# Redesigning a minibinder against a HAD family phosphatase

The target is a HAD family phosphatase from Atopobiaceae, possibly a single domain of it: MIKLVLCDLDSTLIWQPDHVITPFALDAIHVLQGTGVLFAPCTGRIYRDLTHMLAGDAAATSTAVTSNGQLVYLEGQLVEKVALSHKALLCAEASLAHMPDAYLVVEYGGRKVAVGTDLGFVRAHPDNFWHVERALTDVPEEPCYKANVRVVGTYERCQEVAAHLSDAPAELDFLCPMPGTPHIDVTPHGFGKDHGGDFLMDRLGLEPQEVCCFGDAENDLAVLRHYPHSVAVANAVPAVRDVARWHIGPANNDSVAHALLDIAEATPEGRMPAFMR

The starting design is a 94-residue helical minibinder: SDDDYELYDLADQIYDELIHFGGDFEKTLGAARSIVRRFLAEGPSADAIRRFIAVLEQMRQVHFDLEYPELRRLKEVLDRVLDEVIAMLEEALR

Structure prediction before any mutation:
Amino acid sequence: MIKLVLCDLDSTLIWQPDHVITPFALDAIHVLQGTGVLFAPCTGRIYRDLTHMLAGDAAATSTAVTSNGQLVYLEGQLVEKVALSHKALLCAEASLAHMPDAYLVVEYGGRKVAVGTDLGFVRAHPDNFWHVERALTDVPEEPCYKANVRVVGTYERCQEVAAHLSDAPAELDFLCPMPGTPHIDVTPHGFGKDHGGDFLMDRLGLEPQEVCCFGDAENDLAVLRHYPHSVAVANAVPAVRDVARWHIGPANNDSVAHALLDIAEATPEGRMPAFMR
Amino acid sequence: SDDDYELYDLADQIYDELIHFGGDFEKTLGAARSIVRRFLAEGPSADAIRRFIAVLEQMRQVHFDLEYPELRRLKEVLDRVLDEVIAMLEEALR
Repeated sequence: MIKLVLCDLDSTLIWQPDHVITPFALDAIHVLQGTGVLFAPCTGRIYRDLTHMLAGDAAATSTAVTSNGQLVYLEGQLVEKVALSHKALLCAEASLAHMPDAYLVVEYGGRKVAVGTDLGFVRAHPDNFWHVERALTDVPEEPCYKANVRVVGTYERCQEVAAHLSDAPAELDFLCPMPGTPHIDVTPHGFGKDHGGDFLMDRLGLEPQEVCCFGDAENDLAVLRHYPHSVAVANAVPAVRDVARWHIGPANNDSVAHALLDIAEATPEGRMPAFMR
Repeated sequence: SDDDYELYDLADQIYDELIHFGGDFEKTLGAARSIVRRFLAEGPSADAIRRFIAVLEQMRQVHFDLEYPELRRLKEVLDRVLDEVIAMLEEALR
């Protein structure tokens, strides 16, 4: 019996050009919740984006896995925050100190702060991480949840820097998000939506077979492999379609909303929803 | 200024959406419009709206390495998205 739904947003639940849930899909979430099943958006996005995408609906946003599992909300409360390893950030800073073309950017006090460079250099190279008002000598001691490495130059140079930062056993991953971008994303090593989902599952005393997860893209693979009742939308990438146990229609037909209604219909009777056959 | 920091943060969110969607115009525009609607829903002053337009115009000046075809495409999409959202902000000033 399904007791928790973990649902990806972009190109899964949310498909409209204005990035807001349809009234039908929002109603389907409420119907599901009325049966006692928890609904949790499971997204790479921050909570602020989530609230807009779900039309500001308090019930639909009260439980969520955000920032690819780094921040987890349960019934309106932030119950888990996963910081980037301070030690690993210091190691990255030390490596970058020898690279005049690259510097660390951390979120500190709600703002982007450069580390190990000066504002003159930052402002002289205003490519894609252009608004930084402070520079610090060292990574602040306060917990850091978001960081990037800025690289001045080519994508090839960005890949070289990322590879160098990745040489040491580290608690961080350094990833170039797409070809030609001059920055590196810094994320917790081996961390993903499945960690956030497991935190909720464990906190709620649930078993993996009581979780249903929906996804479409590569950052959903860990979640879809992890829970037995994994669901791919028809527009999902091939790797996701291959991994998922169950398959539904395309996101732009509100296929997730229909699946939520199937779960809601089955739940009072203790049976499997129709799309799981 | 500190007020301007929030406007630069909103502009950076638009850039982040461009990257997130790999330069897909319709998806990036949809996300950018959502960001601007949230800003406008908070009832900003006409001065705040003018300053946000100025920040977005400054964003056009951010240099892309146009030797790379993917960055040329991203720049083209960004400029088109900025045209649309600046028009939204200008409409709000009327």

The site is mostly loops. The binder's first helix runs past the target's R45, R48, R111, K112 and H131, and its second meets target H19 and H52. The loop after its third helix approaches target D127 and T154, while its fourth helix lies against target M178, P179 and G180.

All structures and binding outcomes here are computer predictions, not measurements.

## Q58K and E70N

What happens when helix 3 gains a lysine and helix 4 trades an acid for an amide?

Result: Predicted binding is essentially unchanged, so the starting sequence remains the working design. Binder position 58 makes no lasting contact either way. Binder N70 replaces packing against target P179 with a hydrogen bond to its backbone, apparently an even exchange.

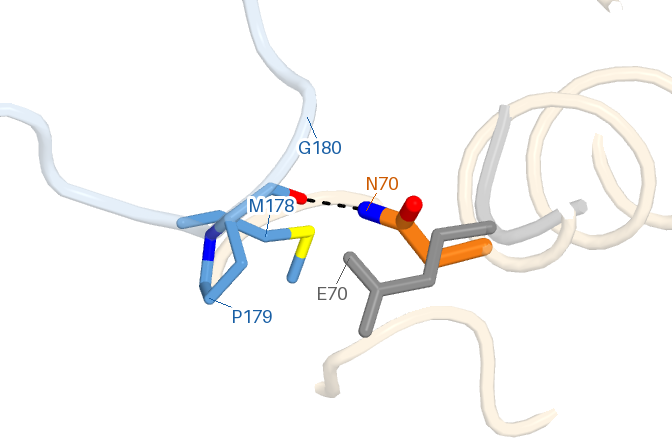
E70N near target M178, P179 and G180, with the old side chain gray, the new one orange and target residues blue. Each close-up shows one of several predicted models, with close polar atoms joined by dashes; only those that persist from model to model count as bonds in the text.

## Y5S, Y8E and D12S

How does helix 1 fare with two fewer tyrosines and a relocated acid?

Result: The mutant underperforms in silico and is dropped. It has no reliable docked position. Binder Y5 had hydrogen-bonded to the backbone of target G110 and K112, both tyrosines had rested on target H131, and binder D12 had paired with target K112. Removing these together probably loosens the helix.

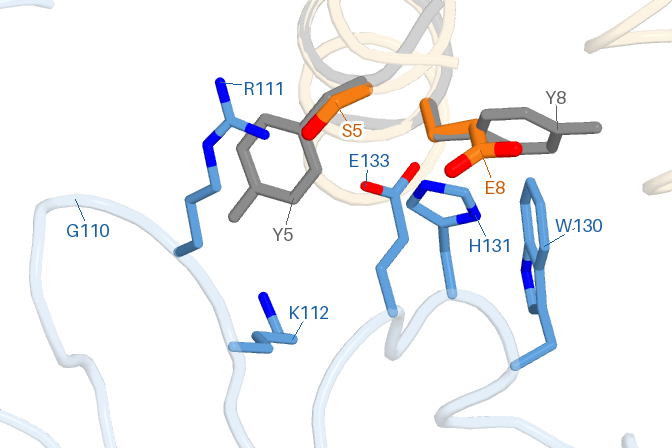
Y5S and Y8E overlaid on the earlier design's pose, near target G110, R111, K112 and H131.

## H20R, H63G and L71G

What follows from arginine in helix 1 and glycines in the loop and helix 4?

Result: Predicted binding is greatly improved, and this becomes the working design. Binder H20 and H63 only grazed the target. Now R20 lies against target R45 despite their shared charge, and G63 forms a backbone-to-backbone hydrogen bond with target D127. Binder G71 gives up leucine's packing on target G180. The glycines may allow a closer approach, though no single change can be credited.

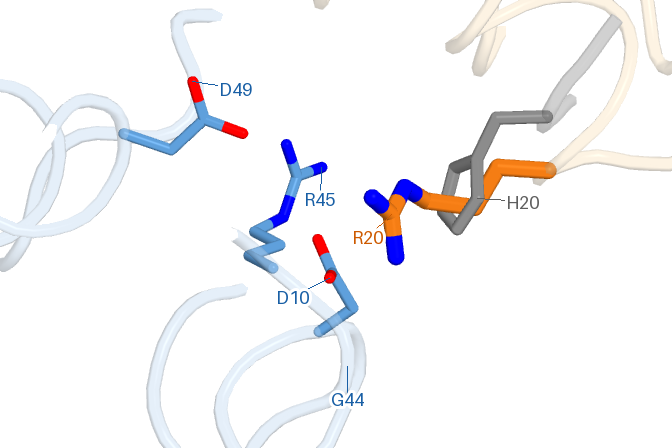
H20R beside target D10, R45 and D49.

## D12E and A87E

Do glutamates in helices 1 and 4 make a difference?

Result: The pair is expected to help, and both are carried forward. Binder E12 keeps the salt bridge to target K112, and its longer side chain packs against target K112, F129 and W130, replacing a hydrogen bond to W130. That reach is the likelier explanation, since binder position 87 has no persistent contact.

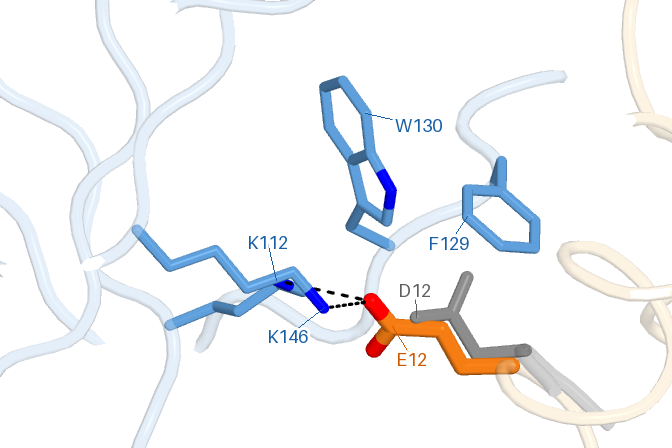
D12E among target K112, F129, W130 and K146.

## Y15L, D16E and I19V

What if helix 1 takes two smaller hydrophobic residues and a longer acid?

Result: This mutant outperforms the working design in silico and replaces it. Binder L15 gives up tyrosine's hydrogen bond to target H183 and settles against target F129. Binder V19 touches target F129 and M178, where isoleucine met P177. Binder E16 forms a salt bridge with target K146 that aspartate lacked. Both hydrophobic fit and charge pairing plausibly contribute.

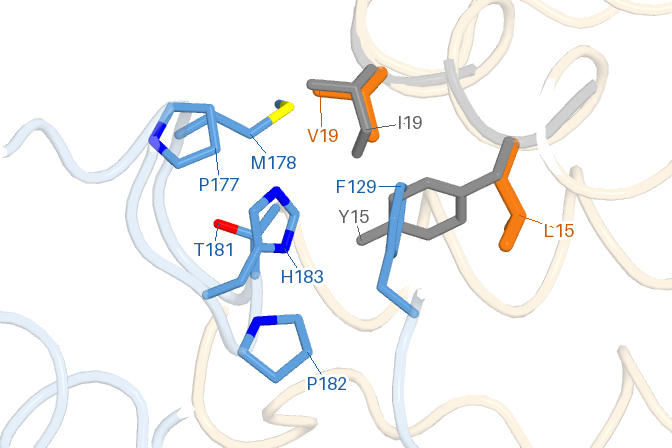
I19V and Y15L near target F129, P177, M178 and H183.

## V62A and E70Y

What comes of a smaller loop residue and an aromatic ring on helix 4?

Result: Predicted binding is sharply reduced, and neither change is kept. Binder A62 loses valine's contact with target F129, while Y70 covers target M178 and P179 much as glutamate did. The lost hydrophobic contact is a plausible cause, though the tyrosine may share responsibility.

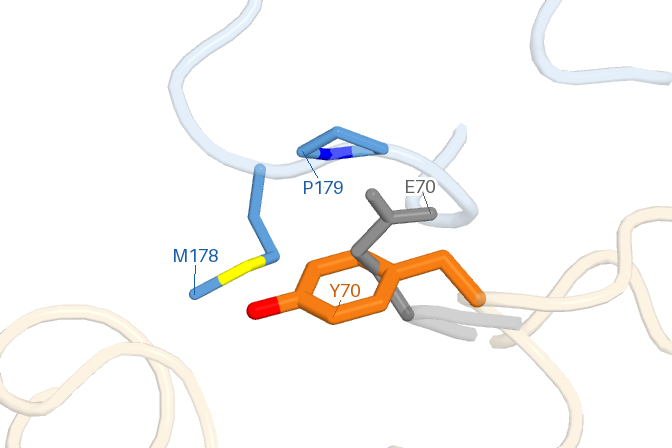
E70Y beside target M178 and P179.

## R20E, G63N and D65T

How does a charge reversal in helix 1 combine with two polar loop substitutions?

Result: These changes are expected to hurt badly and are discarded. Binder E20 finds no stable partner, although its charge might seem suited to target R45. Binder N63 touches target D127 but loses the backbone hydrogen bond. Binder T65 retains its backbone bond to target G180 but loses aspartate's bond to the backbone of target Y155.

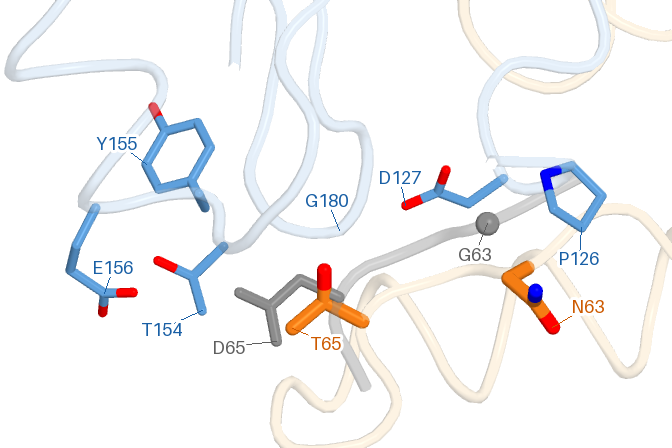
D65T and G63N near target D127, Y155 and G180.

## S1T, V19H and Y68W

What happens with threonine at the N-terminus and rings of histidine and tryptophan in helix 1 and the loop?

Result: The mutant strongly underperforms in silico, leaving the working design in place. Binder position 1 stays out of contact. The binder's new H19 keeps target M178 but loses F129, and its W68 keeps target Y155 and P179 but loses G180. Other binder residues meet target F129 as L15 leaves it, suggesting that the added bulk shifts the fit.

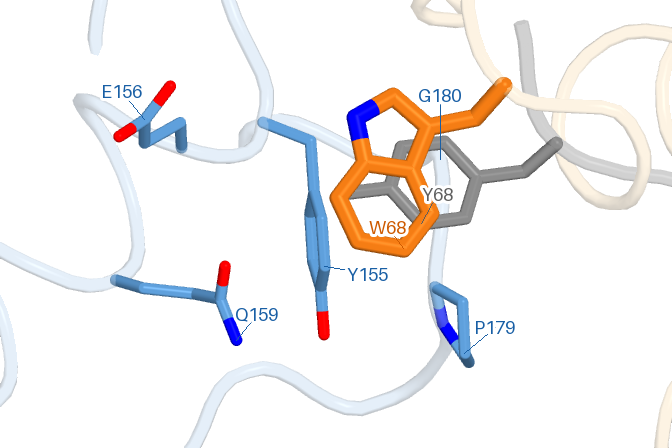
Y68W near target Y155, P179 and G180.

## Y8K, D9E and L74K

How do lysines in helices 1 and 4 fare alongside a lengthened acid?

Result: They are predicted to impair binding severely and are set aside. No dependable complex emerges. Previously, binder Y8 rested on target H131, D9 paired with target R48, and L74 touched target M178. Charged lysines are probably poor substitutes at the two packing positions.

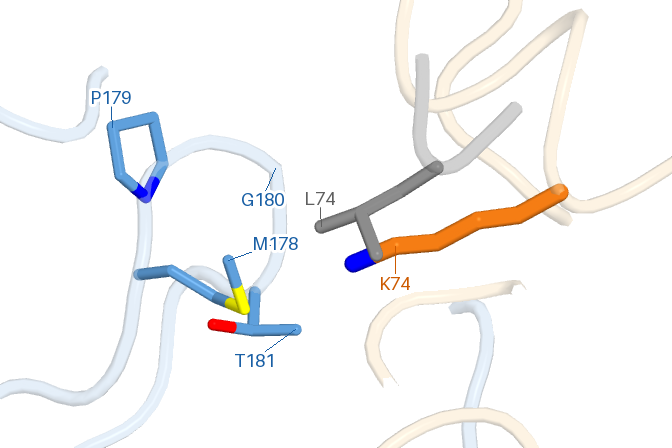
L74K near target M178, P179 and G180.

## R20L and D65N

What if a helix 1 arginine and a loop aspartate both become neutral?

Result: Predicted binding falls steeply, so the working design stands. Binder L20 merely brushes target D10 and R45. Binder N65, though similar in shape to aspartate, loses the hydrogen bonds to target Y155 and G180. Carboxylates accept hydrogen bonds from backbone NH groups particularly well, which may matter here.

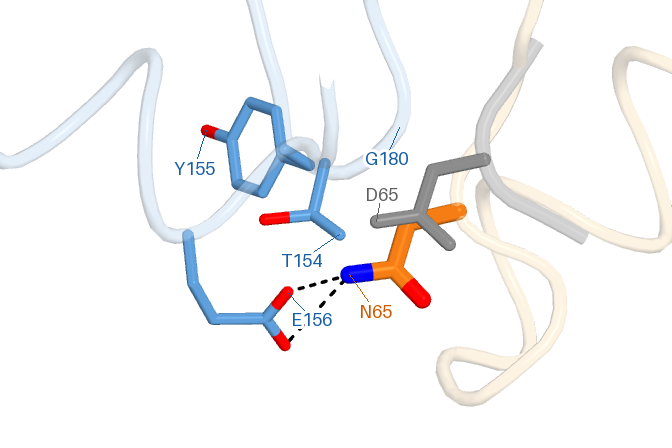
D65N near target T154, Y155 and G180.

## R38V and D65W

What is the effect of hydrophobic replacements in helix 2 and the loop?

Result: The pair is expected to hurt greatly and is not adopted. Its placement on the target is uncertain. Valine cannot reproduce binder R38's side-chain hydrogen bond to target H52, and tryptophan may be too large for binder D65's place beside target Y155 and G180.

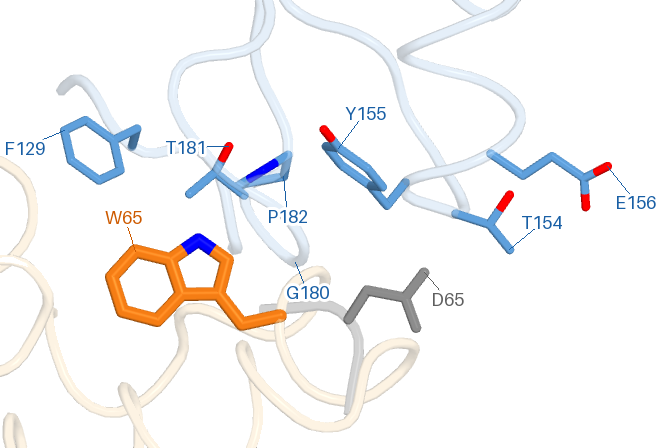
D65W overlaid on the earlier design's pose, near target Y155, G180 and T181.

## E17L, F21N and A31I

What happens when helices 1 and 2 gain aliphatic residues while phenylalanine becomes asparagine?

Result: Predicted binding is much reduced, and the mutant is dropped. Binder L17 escapes the like charge of target D49 but forfeits the salt bridge to target R45, which binder R20 also leaves. Binder N21 loses contact with target H19. The new packing of binder I31 on that histidine apparently cannot compensate.

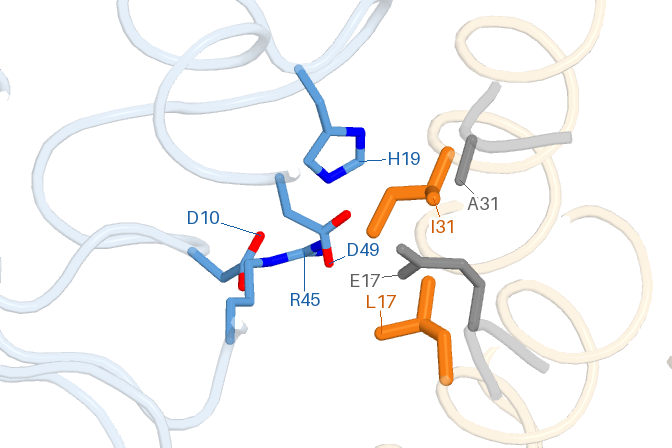
A31I and E17L near target H19, R45 and D49.

## L15Y, V19E and R20Y

How does helix 1 respond to two tyrosines and another acid?

Result: The mutant underperforms in silico and is not kept. Binder Y15 touches target F129 and H183, and Y20 trades target R45 for a hydrogen bond to target D10. Binder E19 hydrogen-bonds to target H183 but leaves F129 and sits near target D185, where repulsion may offset the new bonds.

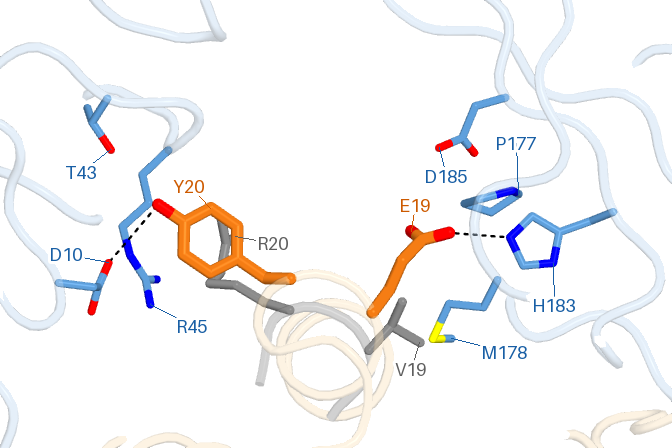
V19E and R20Y near target D10, R45, H183 and D185.

## Y8V, F21Y and Y68F

What follows from shrinking one aromatic residue and swapping hydroxyls on two others?

Result: These changes are predicted to impair binding heavily, and the working design stays. Binder V8 still touches target H131, and F68 loses target G180. Binder Y21 leaves target H19 and hydrogen-bonds to target D10 and R45. These modest shifts do not readily explain so large a drop.

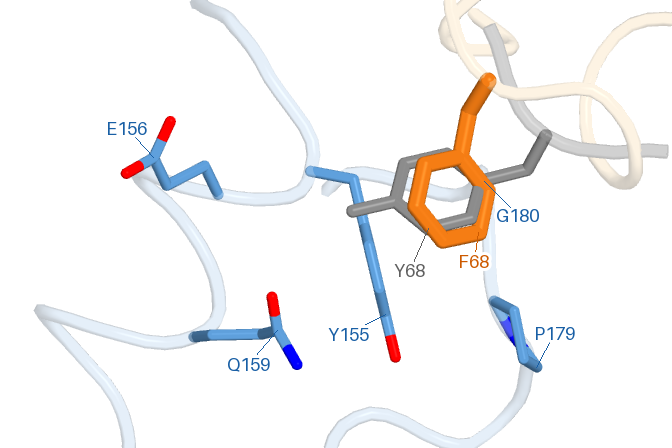
Y68F near target Y155, P179 and G180.

## Y5W, F21Y and G71S

What about larger aromatics in helix 1 with a serine in helix 4?

Result: Predicted binding is reduced, and the changes are discarded. Binder Y21 hydrogen-bonds to target D10, H19 and R45, and S71 to the backbone of target P179 and G180. Binder W5 still rests on target R111 but loses tyrosine's bonds to the backbone of target G110 and K112, a loss that may outweigh those gains.

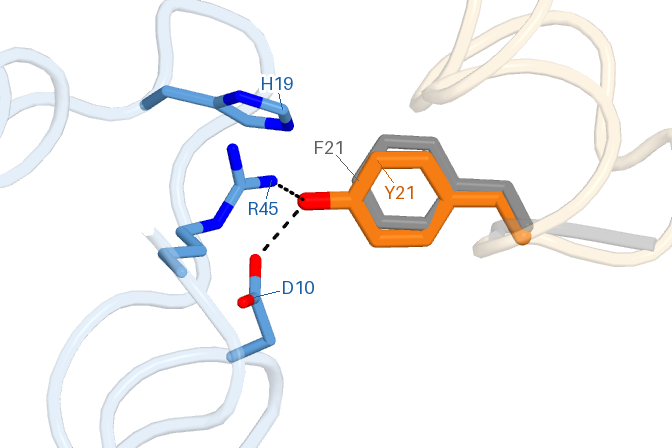
F21Y beside target D10, H19 and R45.

## What this target wants

The best design carries D12E, Y15L, D16E, I19V, H20R, H63G, L71G and A87E. It far outperforms the start in silico, with a confidently modelled interface.

Its sequence is: SDDDYELYDLAEQILEELVRFGGDFEKTLGAARSIVRRFLAEGPSADAIRRFIAVLEQMRQVGFDLEYPEGRRLKEVLDRVLDEVIEMLEEALR

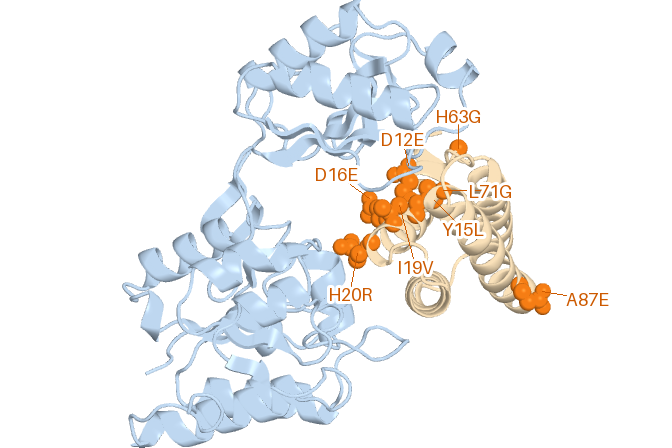
The final complex, with the target pale blue, the binder pale orange and side chains that differ from the start as orange spheres.

The predictions favor an acidic first helix, with binder D2, D9, E12, E16 and E17 pairing with target R111, R48, K112, K146 and R45, respectively. They also favor compact hydrophobic side chains: binder L15, V19 and V62 around target F129, and L74 on target M178.

Binder Y5 and D65 supply hydrogen bonds to the target's backbone, as does the backbone of G63, while R38 bonds to target H52. Tyrosine appears to suit binder positions 8 and 68, phenylalanine 21, glycine 71, and arginine 20, despite the nearby target R45.

The predictions discourage polar or charged residues at binder positions 19 and 74, shrinking V62, and replacing D65 or R20. Extra hydrogen bonds alone do not ensure better predicted binding. Because the changes came in groups, each positional preference remains an inference.